# Mutating an antibody Fv against a DUF6457 protein

Our target is a DUF6457 domain-containing protein from Nocardioidaceae.

Target sequence: MNLQQWTDEVRAALDIEVEPDLRAILDTARDVAHGVERPAAPVTAFLIGYAAGVRGGSVRDIEDVDAAVRNLVPTPPADDA

Starting Fv, numbered sequentially along each chain: VH: QVKLVESGGGVVQPGRSLRLSCEASGFDVKYYLMHWVRQAPGKGLEWVAVIFLAGDDEYYADSVKGRFTISRDNSKNTVFMQMDSLRAEDTAVYYCHREYGGRRGVKDYWGQGTLVTVSS VL: DIQMTQSPSTLSASVGDRVTITCRASQFTFLEVAWYQQKPGKAPKLLIYKAEDSQSGVPSRFSGSGSETHFTLTISSLQPDDVATYYCQEDVYGILTFGQGTKVEIK

In silico complex, binder last:
Amino acid sequence: MNLQQWTDEVRAALDIEVEPDLRAILDTARDVAHGVERPAAPVTAFLIGYAAGVRGGSVRDIEDVDAAVRNLVPTPPADDA
Amino acid sequence: QVKLVESGGGVVQPGRSLRLSCEASGFDVKYYLMHWVRQAPGKGLEWVAVIFLAGDDEYYADSVKGRFTISRDNSKNTVFMQMDSLRAEDTAVYYCHREYGGRRGVKDYWGQGTLVTVSS
Amino acid sequence: DIQMTQSPSTLSASVGDRVTITCRASQFTFLEVAWYQQKPGKAPKLLIYKAEDSQSGVPSRFSGSGSETHFTLTISSLQPDDVATYYCQEDVYGILTFGQGTKVEIK
Repeated sequence: MNLQQWTDEVRAALDIEVEPDLRAILDTARDVAHGVERPAAPVTAFLIGYAAGVRGGSVRDIEDVDAAVRNLVPTPPADDA
Repeated sequence: QVKLVESGGGVVQPGRSLRLSCEASGFDVKYYLMHWVRQAPGKGLEWVAVIFLAGDDEYYADSVKGRFTISRDNSKNTVFMQMDSLRAEDTAVYYCHREYGGRRGVKDYWGQGTLVTVSS
Repeated sequence: DIQMTQSPSTLSASVGDRVTITCRASQFTFLEVAWYQQKPGKAPKLLIYKAEDSQSGVPSRFSGSGSETHFTLTISSLQPDDVATYYCQEDVYGILTFGQGTKVEIK
């Protein structure tokens, strides 16, 4: 079973009609792991889903929450020239 | 400019220890995941260890778990790897590696490598 | 646990040929597949990250594609400077796995 099949199975079981952008989710999780700590990645993914759901659960809600979270991830100083 | 310089390699007998150092310049190691990656002579790349930004956030390949310890001293801008109970199969060039950082614009960098030879 | 299997192990082609290297993950992929080029005596050089994105300064003849468990690196027109060993690499939130490598030669 691959990631897409698993995701489709969970969506069906939980009556989720929104089709998640898996690449965007994984990119955010990676940014969080790299900028905060490794365990923060799954915790942040959960918080994004929860917050988007509270707002209505649309694709737009997910994208807006994701964008807000990305703005919280620390950015290191520029490398020296 | 960003630079990574490994040191501490050498020839040792099986069962002995070595400590590798990776001195970074052009950036602060405290903001990045830092890796060790090794390459046995004539062989492919093998990931060994990573240290994350937070304390107690280190991970190891199964082949070295329990024998190798990655650490970081931010005041010296240096990443270390303590290698205990060395075996012949640990013979390799060891690279210090700063992984690229996705959407954060972090560039991928490697050091020149330091050779570790474990032989009787 | 996760293995990255490259094919072919050695690839021999003429200058100007299109060449394709494949990489298969043994389990779920996380879409953070990178491709590295390594010349003898040198550290690896990043070519492609996130399966498809080119690193700055990489010639346009290099491209990546793929999803899930199948990924490819394509060199649209092989050049003498492209003789090297190529590695795919998966990044699972900081835990890396490299493929065994593909040596590309000019015949």

Every structure and outcome here is a computed prediction, and none has been measured.

## Heavy G102Y and light L31Y

Here's the takeaway for heavy G102Y with light L31Y: predicted binding improves. In CDR-H3, glycine only grazes target Arg30, while tyrosine rests against it. In CDR-L1, leucine's packing on target Leu26 gives way to a tyrosine that brushes Arg23 and Leu26. Heavy Arg103 also gains hydrogen bonds to the backbone of target Arg70 and Val73. The extra CDR-H3 contact may explain the gain, though we can't separate the mutations. Both go forward in our best design so far, the incumbent.

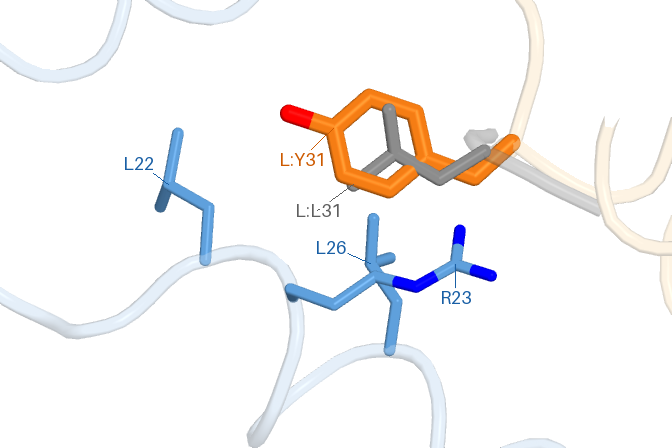
Light L31Y beside target Leu22, Arg23 and Leu26, with the old side chain gray, the new one orange and the target's residues blue. The close-ups each come from a single predicted structure, whose polar contacts are dashed; the text follows the consensus of the predictions, so the two can differ.

## Heavy L53R and V106Y, light D91E and I95L

The model says heavy L53R and V106Y, with light D91E and I95L, strengthen the interface. In CDR-L3, Glu91 keeps aspartate's salt bridge to target Arg30 and, being longer, also packs against it and hydrogen-bonds to His34. Heavy position 53 stays on target Gly35, light 95 stays on Arg38, and heavy 106 makes no lasting contact either way. Glutamate's reach is a plausible contributor, but the gain belongs to the set, which becomes the incumbent.

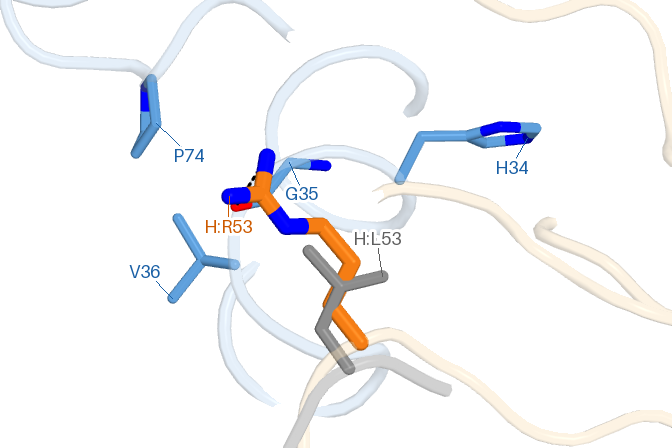
Heavy L53R near target His34, Gly35, Val36 and Pro74.

## Heavy F52Q

I'm flagging heavy F52Q as predicted to bind far more loosely than the incumbent. This CDR-H2 phenylalanine lies against target Ala33 and Arg38. Glutamine offers a hydrogen bond to the Ala33 backbone but gives up that packing, and light Val92 loses its backbone bond to target Arg38. A broad, nonpolar ring seems to matter more here than a polar contact. We keep phenylalanine.

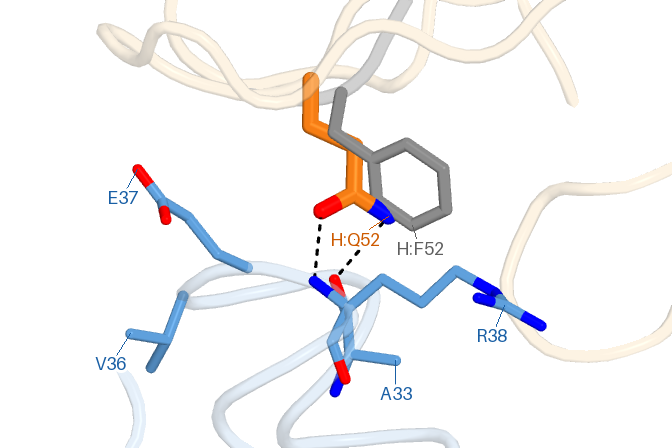
Heavy F52Q with target Ala33, Val36, Glu37 and Arg38.

## Light F28V

Light F28V appears inconsequential for predicted binding. The CDR-L1 phenylalanine touches Asn2 and Leu3 at the target's N-terminus. The smaller valine reaches only Asn2, but light Phe30 picks up Leu3, which may compensate. The incumbent stands.

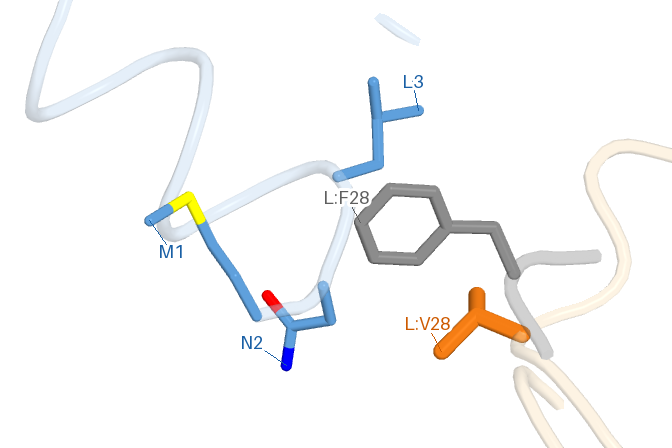
Light F28V next to target Met1, Asn2 and Leu3.

## Light Y93L

If we make light Y93L, the binder is expected to hold the target more strongly. The CDR-L3 tyrosine sits against target Ala29, Arg30, Ala33 and Arg38, with its backbone hydrogen-bonded to Arg38. Leucine keeps all of that and reaches Ala41 too. A branched aliphatic side chain probably fits better among these alanines and arginine stems. This is our new incumbent.

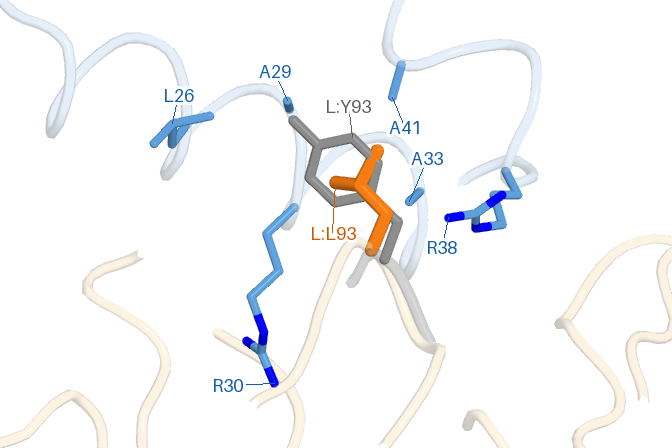
Light Y93L among target Leu26, Ala29, Arg30, Ala33, Arg38 and Ala41.

## Light K50R

The takeaway for light K50R is that predicted binding holds steady. Lysine in CDR-L2 forms a salt bridge with target Asp27 while sitting near the like-charged Arg30. Arginine keeps the bridge and avoids that close approach, with no evident benefit. Either positive side chain seems to serve, and we stay with lysine.

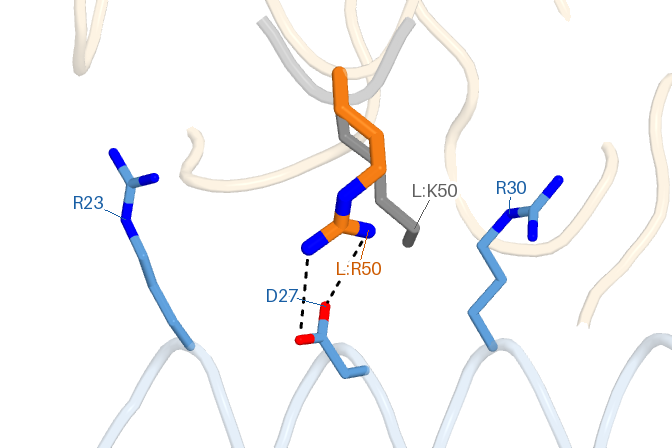
Light K50R with target Arg23, Asp27 and Arg30.

## Heavy Y102F

According to the model, heavy Y102F leaves the interface about as strong as before. In the incumbent, this tyrosine nestles among target Asp31, His34, Gly35, Val73, Pro74 and Pro76, and hydrogen-bonds to the Pro74 backbone. Phenylalanine loses that bond and trades Pro74 for Thr75, keeping the other packing, while heavy Arg53 now bonds to the target's Pro74 backbone. So the ring looks more important than its hydroxyl. The incumbent is unchanged.

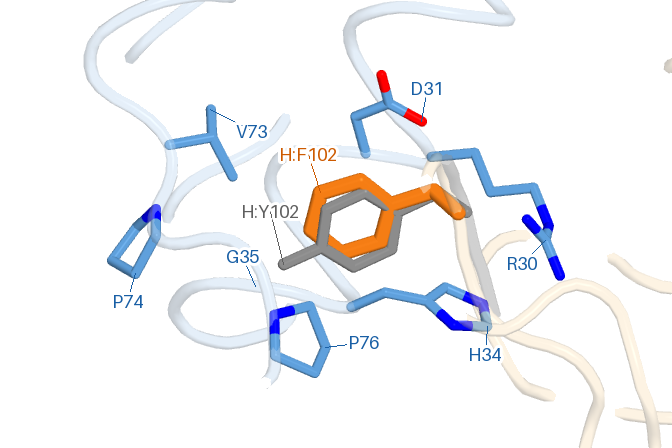
Heavy Y102F amid target Arg30, Asp31, His34, Gly35, Val73, Pro74 and Pro76.

## Heavy Y102G and R104A, light E91D and L96W

I'm flagging heavy Y102G and R104A, with light E91D and L96W, as probably looser than the incumbent in the prediction. Glycine vacates the tyrosine's site, and alanine gives up arginine's packing on target Thr75 and Ala78. Light Asp91 still pairs with target Arg30 but misses His34, while light 96 has no stable contact before or after. The stripped-down CDR-H3 is a likely cause, though the blame can't be divided. We keep none of these.

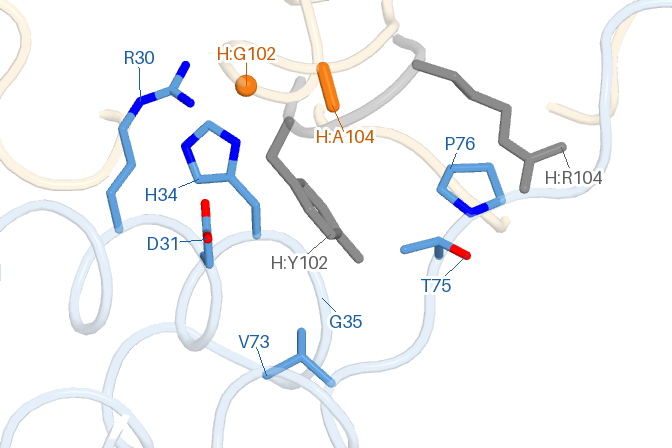
Heavy Y102G and R104A with target Arg30, Asp31, His34, Gly35, Val73, Thr75 and Pro76.

## Heavy G26S, Y32E and Y100L, light G94V

Heavy G26S, Y32E and Y100L, with light G94V, appear severely detrimental to predicted binding. In CDR-H1, position 26 keeps its backbone bond to target Asp80, but Glu32 replaces a ring on Pro76 with a negative charge near Asp79. Heavy Leu100 loses tyrosine's packing and backbone bond to target Arg30. Light Val94 adds contact with target Ala33 and His34. Lost aromatic packing and charge repulsion plausibly outweigh that addition, and the incumbent stays.

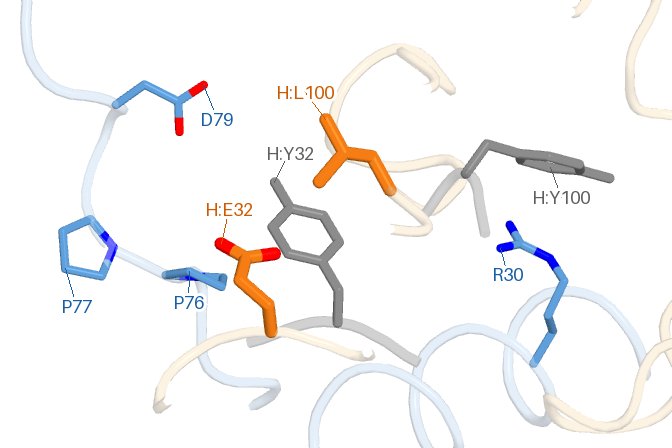
Heavy Y32E and Y100L near target Arg30, Pro76, Pro77 and Asp79.

## Heavy R98Q

If we introduce heavy R98Q, the binder is predicted to bind less strongly. Arginine at the base of CDR-H3 forms a salt bridge with target Asp79, and neutral glutamine makes no lasting contact. Heavy Gln1, Val2 and Gly26 also let go of the target's Asp79 to Ala81 stretch. That suggests the salt bridge pins down the acidic tail, so we keep arginine.

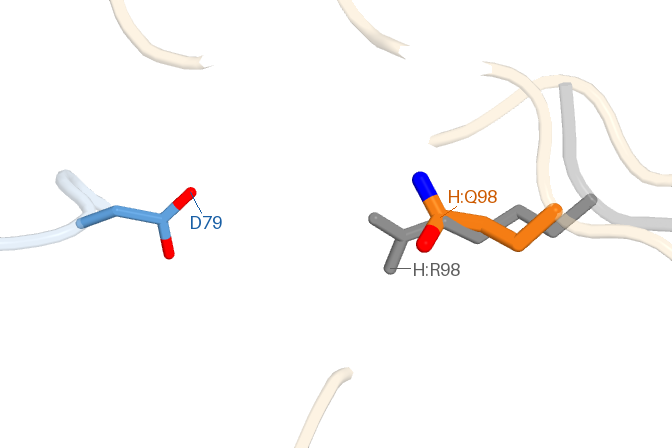
Heavy R98Q beside target Asp79.

## Heavy D57E and light L95E

Here's the takeaway for heavy D57E with light L95E: predicted binding deteriorates. Heavy Glu57, in CDR-H2, keeps aspartate's bond to the target's Arg38 backbone and adds packing there, still close to the like-charged Glu37. Light Glu95 swaps leucine's packing on target Arg38 for a salt bridge. These look like gains, so the local contacts don't explain the result, although heavy Arg53, Tyr102 and Arg103 lose some packing on target Pro74 and Thr75. Neither mutation goes forward.

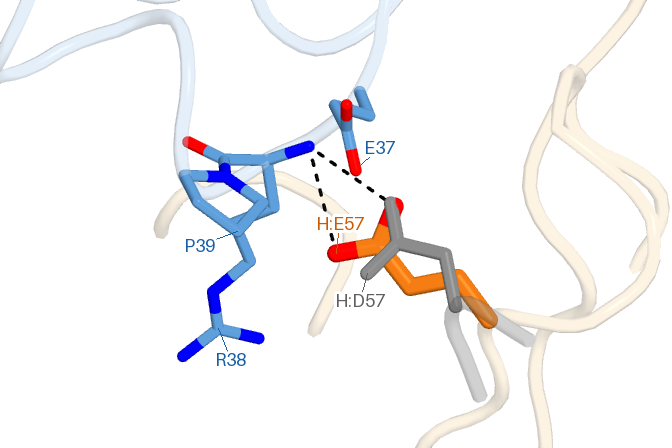
Heavy D57E with target Glu37, Arg38 and Pro39.

## Heavy Y102L and light E91D

The model says heavy Y102L with light E91D greatly weakens the interface. Leucine touches only target Arg30, abandoning the tyrosine's site between the helix and the proline-rich tail. Aspartate keeps the salt bridge to target Arg30 but loses the packing there and the bond to His34. Since phenylalanine is tolerated at heavy 102, I suspect that site needs a flat ring, though the shorter acid may share the blame. We keep the incumbent.

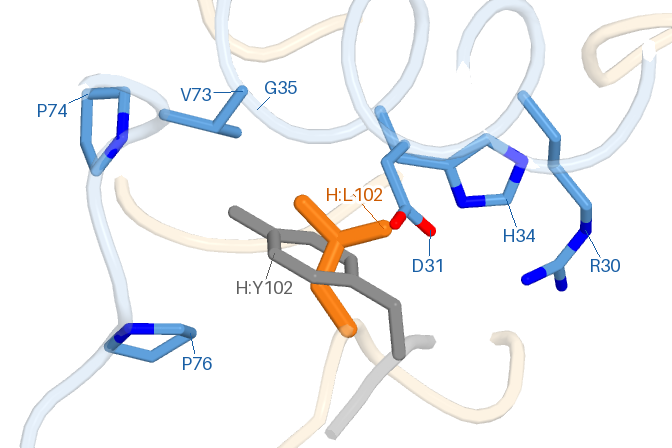
Heavy Y102L against target Arg30, Asp31, His34, Gly35, Val73, Pro74 and Pro76.

## Heavy D57M

I'm flagging heavy D57M as likely looser than the incumbent, by prediction. Methionine removes the negative charge near target Glu37 and settles against Pro39, but it forfeits the hydrogen bond to the Arg38 backbone. That bond may be worth more than relief from the repulsion. Aspartate stays.

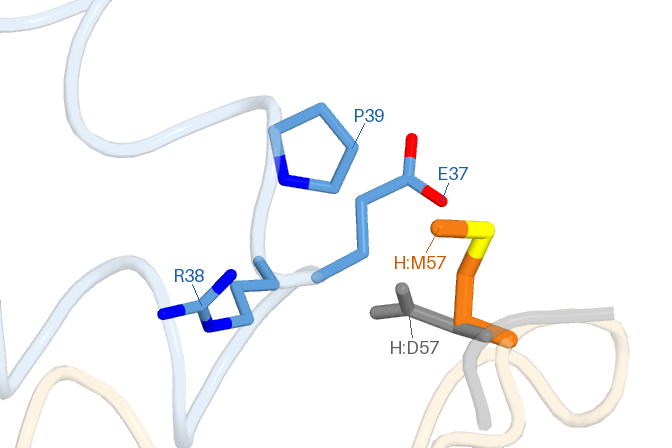
Heavy D57M near target Glu37, Arg38 and Pro39.

## Heavy R53H and light L93G

Heavy R53H with light L93G appears very damaging to predicted binding. Histidine stays on target Gly35 and gains a bond to the His34 backbone, but loses arginine's contact with Pro74. Glycine keeps its backbone bond to target Arg38 and sheds all of leucine's packing, while neighbouring light Val92 loses its own bond to Arg38. Emptying that nonpolar site is the likelier cause, although neither mutation is tested alone. Both are set aside.

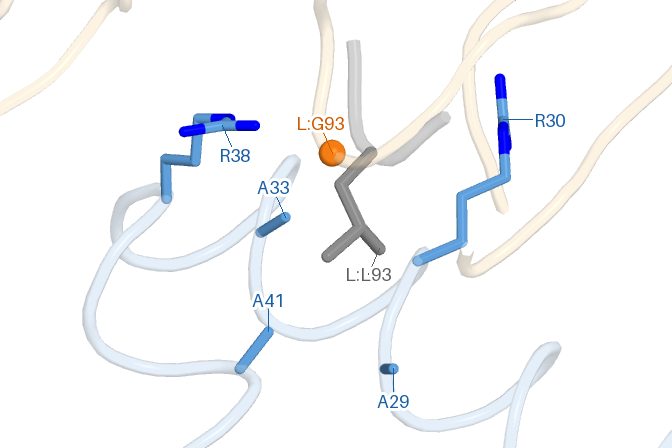
Light L93G with target Ala29, Arg30, Ala33, Arg38 and Ala41.

## Heavy G55E and light E91D

If we combine heavy G55E with light E91D, the binder is expected to bind less strongly. Heavy 55, in CDR-H2, makes no persistent contact as either residue. Light Asp91 again keeps the salt bridge to target Arg30 while losing the packing and the His34 bond. That points toward the shorter reach, though replacing a loop glycine could carry its own cost. The incumbent stands.

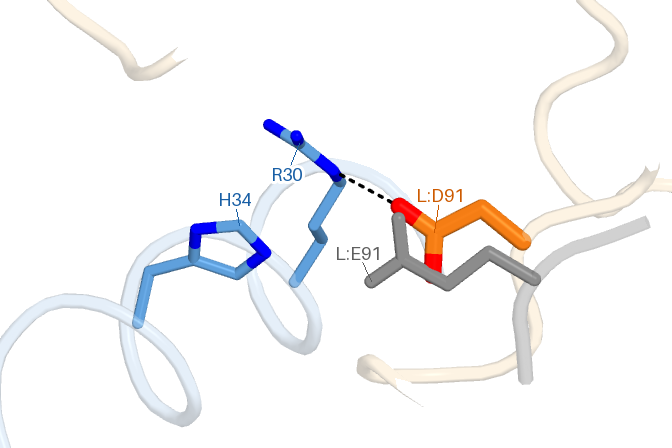
Light E91D beside target Arg30 and His34.

## Light Y31L and E91I

For light Y31L with E91I, the takeaway is that predicted binding declines. Leucine loses tyrosine's contact with target Arg23, and isoleucine loses glutamate's hold on Arg30 and His34. Heavy Glu99 and Tyr100 also lose their salt bridge and backbone bond, respectively, to target Arg30. Removing the acid may unsettle the whole network around that arginine, but this pair can't establish it. We take neither.

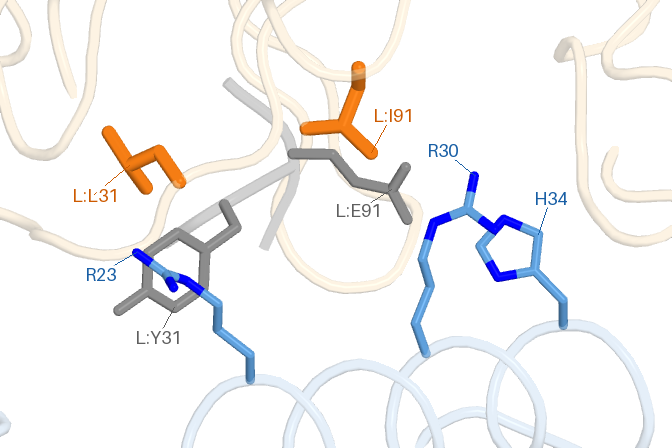
Light E91I and Y31L with target Arg23, Arg30 and His34.

## Light E91L

The model says light E91L weakens the interface, and this time position 91 changes alone. Leucine can supply neither the salt bridge to target Arg30 nor the hydrogen bond to His34, and it makes no stable contact. Heavy Tyr100 comes away from target Arg30 as well. Heavy Glu99 picks up a bond to target His34, apparently too little to compensate. We keep glutamate.

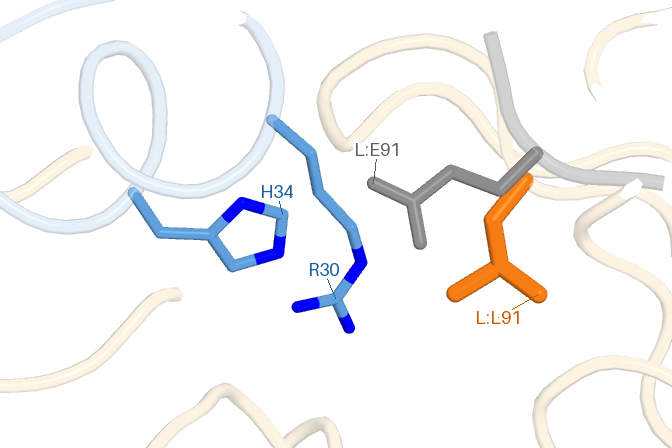
Light E91L next to target Arg30 and His34.

## Heavy F52D and Y102H, light T29F and E91Y

I'm flagging heavy F52D and Y102H, with light T29F and E91Y, as predicted to be much looser than the incumbent. Heavy Asp52 bonds to the target's Arg38 backbone, but leaves Ala33 and brings a like charge to Glu37. Heavy His102, a smaller and more polar ring, retains only target Pro76. Light Tyr91 merely grazes target Arg30 and Ala33, with no salt bridge, and light 29 skims Leu3 and Leu26 as either residue. Several losses probably add up, and the incumbent stays.

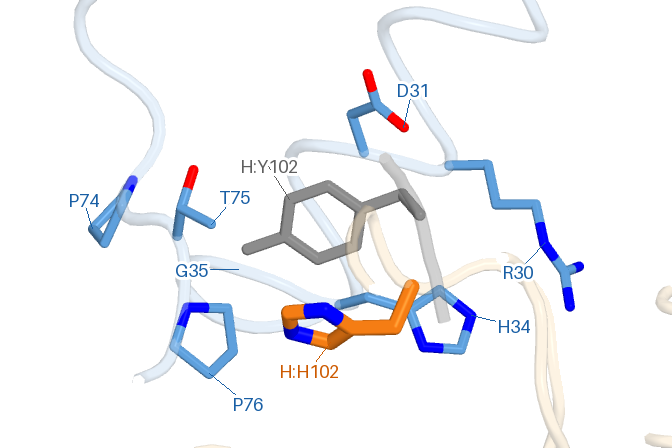
Heavy Y102H among target Arg30, Asp31, His34, Gly35, Pro74, Thr75 and Pro76.

## What this target wants

The best design overall is the one completed by light Y93L. It also carries heavy L53R, G102Y and V106Y, and light L31Y, D91E and I95L. Its predicted binding is far better than the starting design's, and its interface is modelled with confidence.

Final sequence: VH: QVKLVESGGGVVQPGRSLRLSCEASGFDVKYYLMHWVRQAPGKGLEWVAVIFRAGDDEYYADSVKGRFTISRDNSKNTVFMQMDSLRAEDTAVYYCHREYGYRRGYKDYWGQGTLVTVSS VL: DIQMTQSPSTLSASVGDRVTITCRASQFTFYEVAWYQQKPGKAPKLLIYKAEDSQSGVPSRFSGSGSETHFTLTISSLQPDDVATYYCQEEVLGLLTFGQGTKVEIK

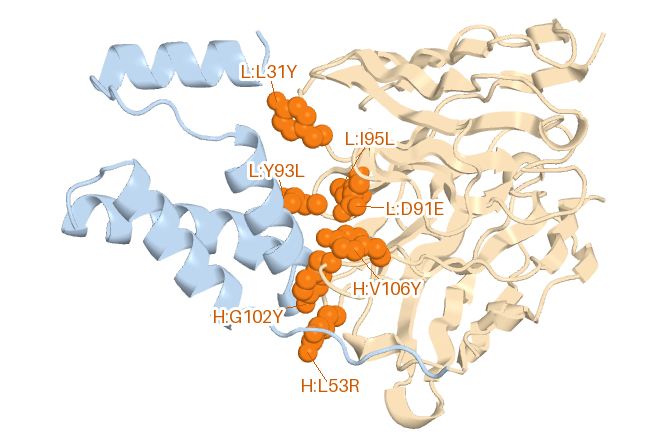
The whole final complex, with the target pale blue, the binder pale orange and the side chains that differ from the start as orange spheres.

The predictions favor acids around target Arg30, supplied by heavy Glu99 and light Glu32 and Glu91, with heavy Tyr100 packed alongside. At light 91 they favor glutamate, which also reaches target His34. They favor a positive charge at heavy 98 for target Asp79, and accept either lysine or arginine at light 50 for Asp27.

For packing, they favor tyrosine or phenylalanine at heavy 102, between the target's helix and tail, and phenylalanine at heavy 52, over target Ala33 and Arg38. Leucine suits the alanine-lined patch at light 93, and aspartate at heavy 57 holds the target's Arg38 backbone. Light 28 is more forgiving.

What they disfavor is neutralizing light 91 or heavy 98, or trading the ring at heavy 52 for a polar side chain. With less certainty, because these changes come in combinations, they also argue against emptying light 93 or heavy 102, and against placing new acids beside target Glu37 or Asp79.